User: How does this starting nanobody sit on its target, a ubiquitin-like domain-containing protein from a flowering plant?

Target: MRKRLMQAMYIRVKRNKTTYFIQCDPTETTLSIKQKLHSLVDQPPGNQQLILLATTEVVLDDSKTLADQKVENDAVVALTLRKGFVLL

Nanobody: EVQLLESGGGEVQPGGSLRLSCAASGFTVGSNIMSWYRQAPGKQREWVSTIFQAGPTVYAESVKGRFTISRDNAKNTLYLQMSSLRAEDTAVYYCAKSKLPILVVDGEKYPYWGQGTLVTVKP

Model: Its CDR3 runs along a target strand, with Leu103 and Val105 forming backbone hydrogen bonds, while Leu100 and Ile102 reach a target helix at Leu40. CDR2 covers the target's Ala8, Met9, Tyr10, Phe21 and Gln23. Numbering is sequential along each chain, without an antibody scheme. All structures and effects come from comparing computer predictions, not from measurements. Each candidate is judged against the parent, the best design so far.

User: What does Phe52→Thr do in CDR2?

Model: This candidate is expected to be a weaker binder. Phe52 rests against the target's Tyr10, Phe21 and Gln23, and with threonine no reliable pose emerges. A small polar side chain probably cannot cover that largely aromatic patch.

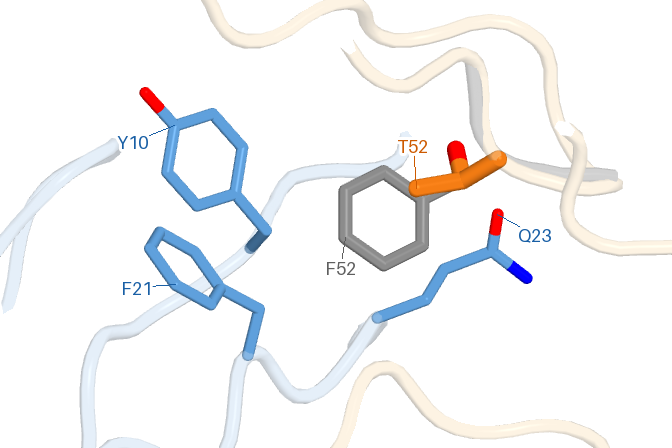
Phe52→Thr is overlaid on the parent's pose, with the old side chain gray, the new one orange, and target Tyr10, Phe21 and Gln23 blue. Throughout, dashed lines are the polar contacts of just the one model drawn; the description keeps to bonds found in a majority of the models.

User: And Asp106→Ser in CDR3?

Model: Predicted binding is about the same, so the parent stays. Aspartate grazes target Lys17, Thr18 and Thr19; serine hydrogen-bonds to the Lys17 backbone without evident benefit.

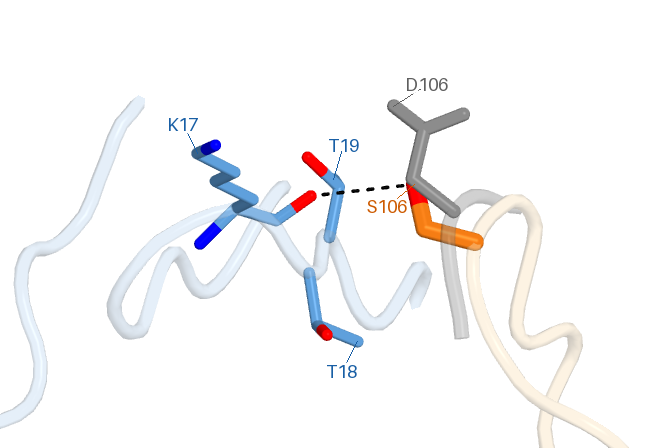
Asp106→Ser is shown beside target Lys17, Thr18 and Thr19.

User: What about Gln53→Pro in CDR2?

Model: It is expected to be a stronger binder and becomes the parent. A backbone hydrogen bond to target Gln23 gives way to a light touch, but framework Trp47 now meets target Phe21. Proline may hold the loop in a more suitable shape.

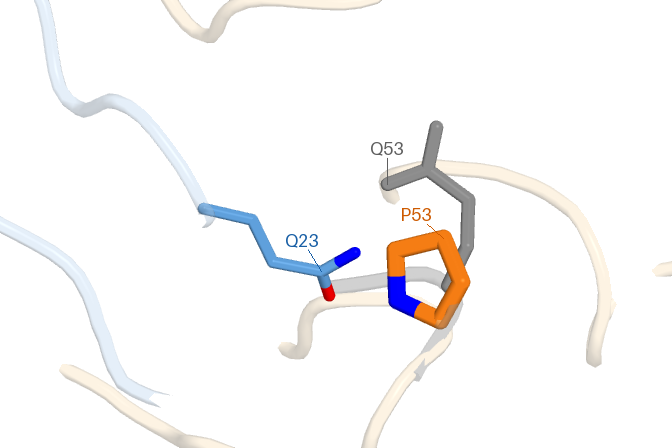
Gln53→Pro is shown beside target Gln23.

User: How does Phe52→His + Ala54→His fare?

Model: A much weaker binder is expected. The parent has Phe52 on the aromatic patch and Ala54's backbone bonded to target Gln23, whereas this candidate cannot be placed with confidence. Neither CDR2 substitution can be blamed alone.

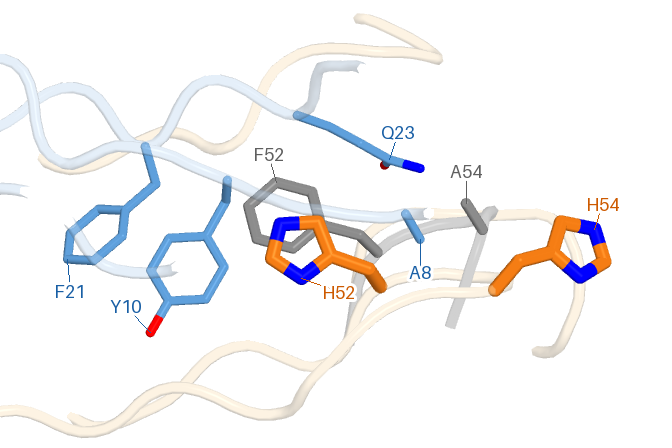
Phe52→His + Ala54→His appears with target Ala8, Tyr10, Phe21 and Gln23.

User: And Val105→Thr in CDR3?

Model: That is expected to be a weaker binder. Threonine keeps valine's contact with target Phe21 but loses the backbone hydrogen bond to target Thr19. The shapes are similar, so the added polarity may unsettle the strand pairing.

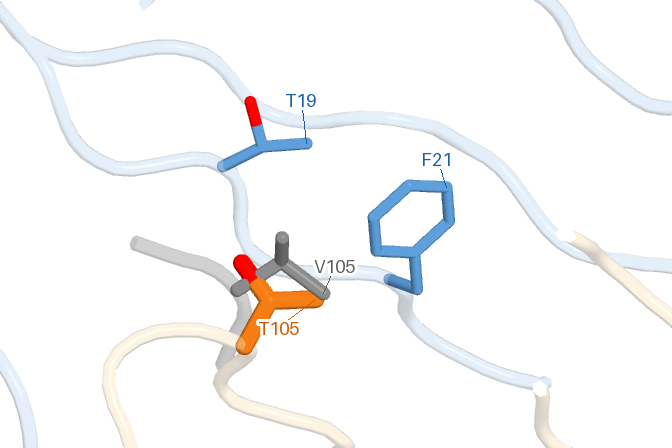
Val105→Thr is drawn with target Thr19 and Phe21.

User: What happens with Phe52→His + Pro56→Leu?

Model: The pair is expected to make a much weaker binder. In the parent, Pro56 lies against target Ala8, Met9 and Tyr10, adjoining Phe52's patch. No dependable pose remains, and the two effects cannot be separated.

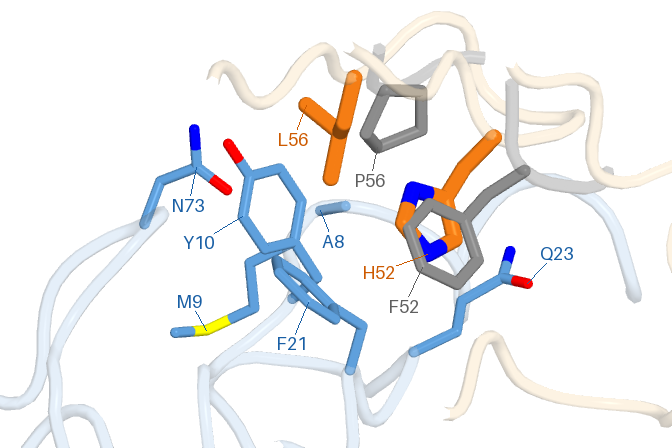
Phe52→His + Pro56→Leu appears with target Ala8, Met9, Tyr10, Phe21 and Gln23.

User: What about Val58→Ala in CDR2?

Model: A stronger binder is expected, and the substitution carries forward. Alanine retains the contacts with target Tyr10 and Phe21, while the binder's Tyr59 gains a backbone hydrogen bond to target Arg12. Less bulk perhaps lets this stretch settle closer.

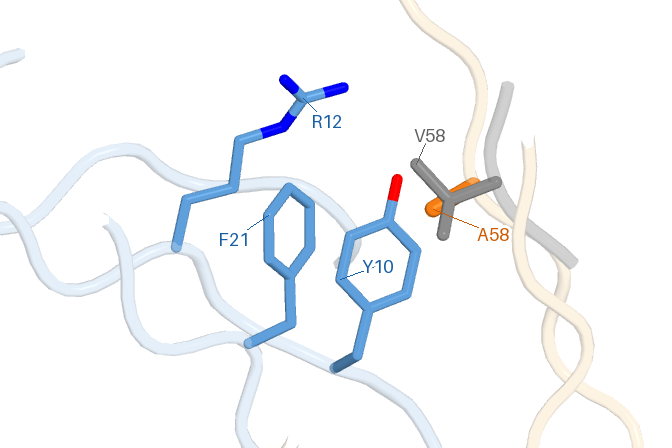
Val58→Ala is shown with target Tyr10, Arg12 and Phe21.

User: And Val104→His in CDR3?

Model: This one is expected to be a much weaker binder. Histidine keeps valine's contact with target Tyr20 and adds Thr18, but the binder's Tyr59 loses its bond to target Arg12. The larger, more polar ring may shift how the nanobody sits.

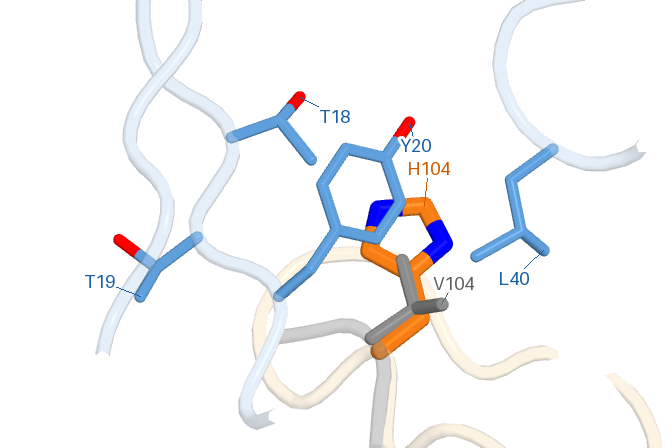
Val104→His is drawn among target Thr18, Thr19, Tyr20 and Leu40.

User: What does Leu103→Ile do next door?

Model: It is expected to give a much weaker binder. The backbone hydrogen bond with target Phe21 survives, but the side-chain packing against that residue disappears. Isoleucine branches nearer the backbone, which probably suits this spot poorly despite its similar hydrophobicity.

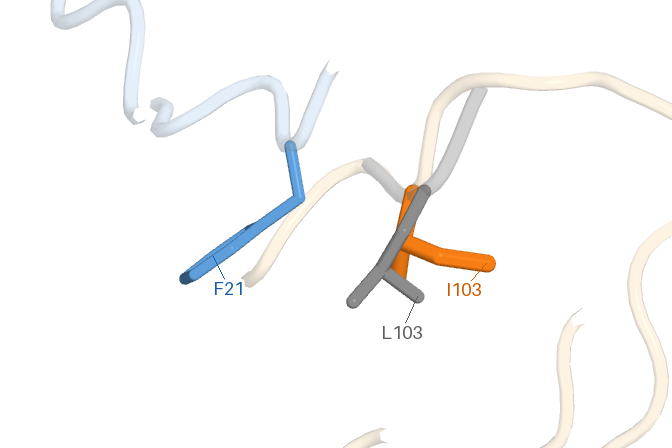
Leu103→Ile is shown beside target Phe21.

User: How about Ala54→Leu + Gly107→Asp?

Model: This candidate is expected to be a stronger binder and takes over as parent. Leu54 keeps the packing and backbone bond at target Gln23 and also reaches target Ala8. Position 107 in CDR3 has no lasting contact before or after. The added nonpolar contact is a plausible reason, though the substitutions came together.

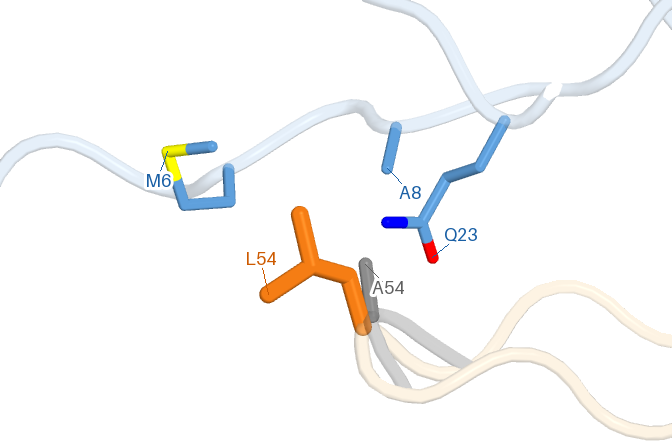
Ala54→Leu appears with target Met6, Ala8 and Gln23.

User: And Val104→Ser?

Model: A much weaker binder is expected. Both residues touch target Tyr20, so the contacts alone do not explain it. Taken with histidine, serine suggests that this position prefers a compact, nonpolar side chain.

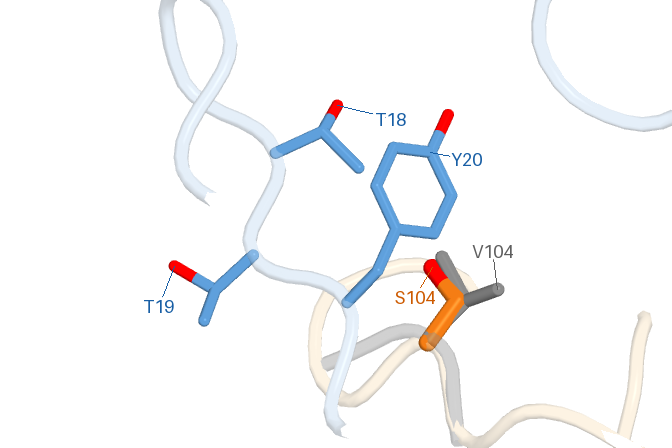
Val104→Ser is drawn with target Thr18, Thr19 and Tyr20.

User: What comes of Leu103→Asp + Val105→Ala?

Model: The result is expected to be a much weaker binder. The parent's residues pair with the backbone of target Phe21 and Thr19, and both lean on Phe21; the candidate finds no convincing pose. Adding charge while removing nonpolar surface beside that ring is probably costly.

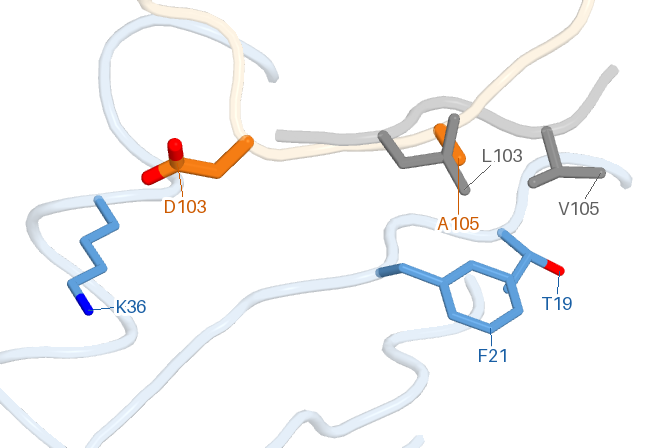
Leu103→Asp + Val105→Ala is overlaid on the parent's pose near target Thr19, Phe21 and Lys36.

User: What about Leu54→Val?

Model: It is expected to be a weaker binder. Valine still meets target Ala8 but loses both the packing and the hydrogen bond at Gln23, although the binder's Pro56 gains contact with target Tyr10. Alanine and leucine both allow that bond, so valine's branching near the backbone may be the problem.

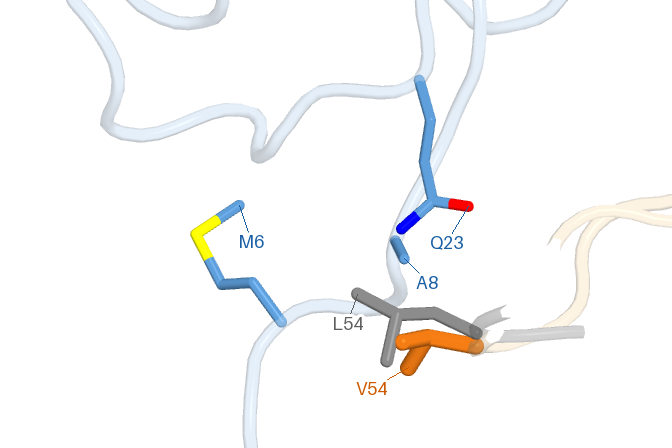
Leu54→Val is shown with target Met6, Ala8 and Gln23.

User: And Thr57→Ile + Pro111→Asn?

Model: A much stronger binder is expected, making this the new parent. Position 57 in CDR2 only brushes target Tyr10 either way, and position 111 in CDR3 makes no consistent contact. Elsewhere, the binder's Leu100 regains contact with target Leu40, its Val104 also reaches Leu40, and its Val105 settles against target Thr19. The effect may be indirect, through loop shape, and neither substitution can take sole credit.

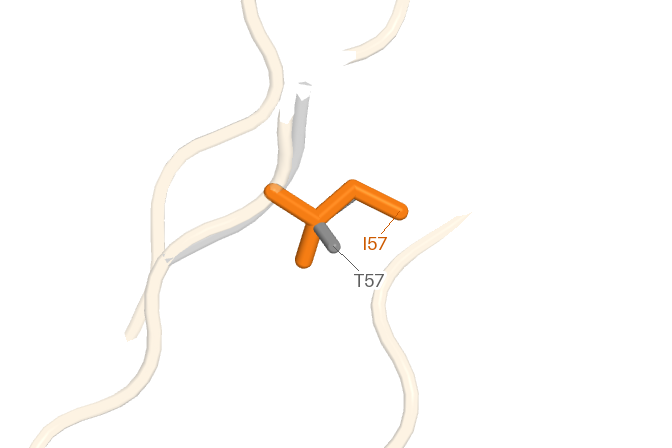
Thr57→Ile is shown with no target residue near enough to draw.

User: What does Pro101→Asp do in CDR3?

Model: Expected binding is essentially unchanged, and the parent is kept. Neither residue holds a contact with the target. The binder's Tyr110 picks up target Leu40, with no clear advantage.

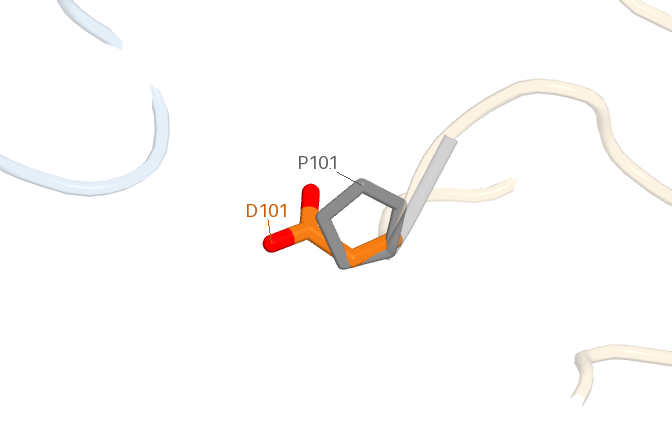
Pro101→Asp appears with no target residue close enough to include.

User: How does Pro56→Trp + Tyr110→Ile fare?

Model: It is expected to be a much weaker binder. Pro56 fits against target Ala8, Met9 and Tyr10, while Tyr110 in CDR3 has no stable contact in the parent. The candidate's placement is uncertain. Tryptophan may be too bulky, but the other substitution could also matter.

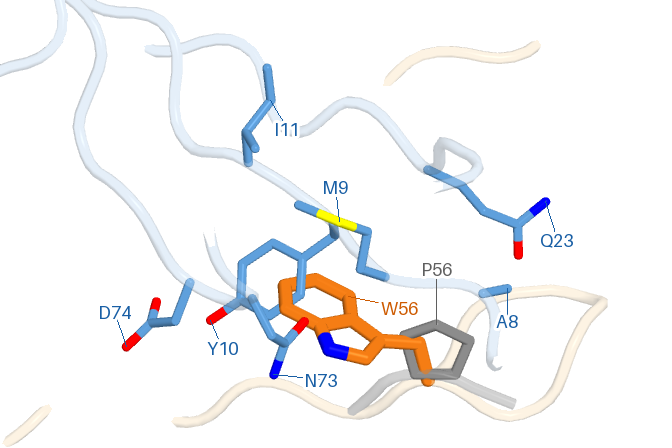
Pro56→Trp is overlaid on the parent's pose among target residues including Ala8, Met9, Tyr10 and Asp74.

User: And Phe52→Val + Ile102→Tyr?

Model: A much weaker binder is expected here too. Phe52 covers the aromatic patch, and Ile102 in CDR3 nestles between strand and helix, against target Tyr20, Ile22, Lys36 and Leu40. With both replaced there is no trustworthy pose. Valine may underfill one site, tyrosine may crowd the other, or both.

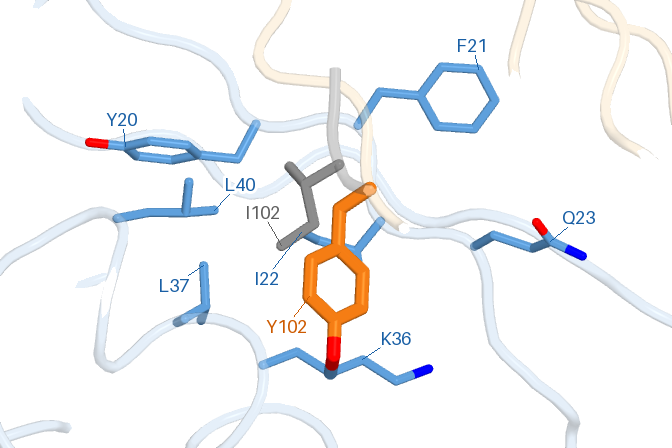
Ile102→Tyr is drawn among target residues including Tyr20, Ile22, Lys36 and Leu40.

User: Which design comes out best overall?

Model: The one carrying Gln53→Pro + Ala54→Leu + Thr57→Ile + Val58→Ala + Gly107→Asp + Pro111→Asn. It is expected to be a much stronger binder than the start, and its interface is predicted with confidence.

Its sequence: EVQLLESGGGEVQPGGSLRLSCAASGFTVGSNIMSWYRQAPGKQREWVSTIFPLGPIAYAESVKGRFTISRDNAKNTLYLQMSSLRAEDTAVYYCAKSKLPILVVDDEKYNYWGQGTLVTVKP

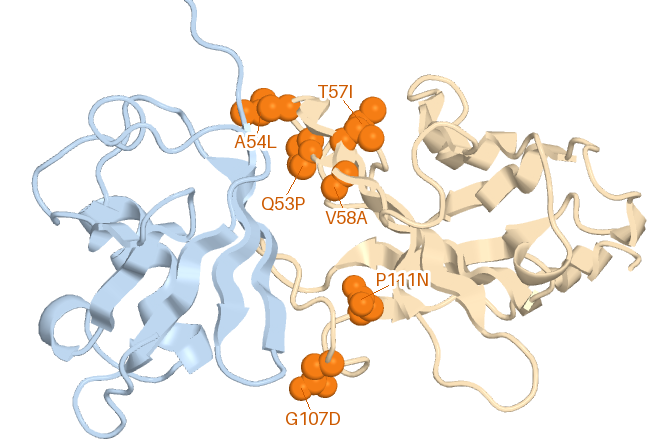
The whole complex shows the target in pale blue and the binder in pale orange, with side chains that differ from the start as orange spheres.

User: So what does this target want from a binder?

Model: The predictions favor backbone pairing surrounded by well-fitted nonpolar side chains. In CDR3, Leu103 and Val105 pair with target Phe21 and Thr19, and Asp106 adds a hydrogen bond to the Thr19 backbone. The binder's aliphatic Leu100, Ile102 and Val104 gather around target Leu40, the latter two also meeting Tyr20.

In CDR2, they favor aromatic Phe52 over target Tyr10 and Phe21, with framework Trp47 also against Phe21. Around it they prefer proline at 53, a small residue at 58 and leucine over valine at 54. Keeping Pro56 and Ile102 looks sensible, though both were replaced only in pairs. Ile57 and Asn111 are favored together despite little direct contact.

The predictions argue against shrinking Phe52, putting polar residues at binder positions 104 or 105, and branching close to the backbone at 54 or 103.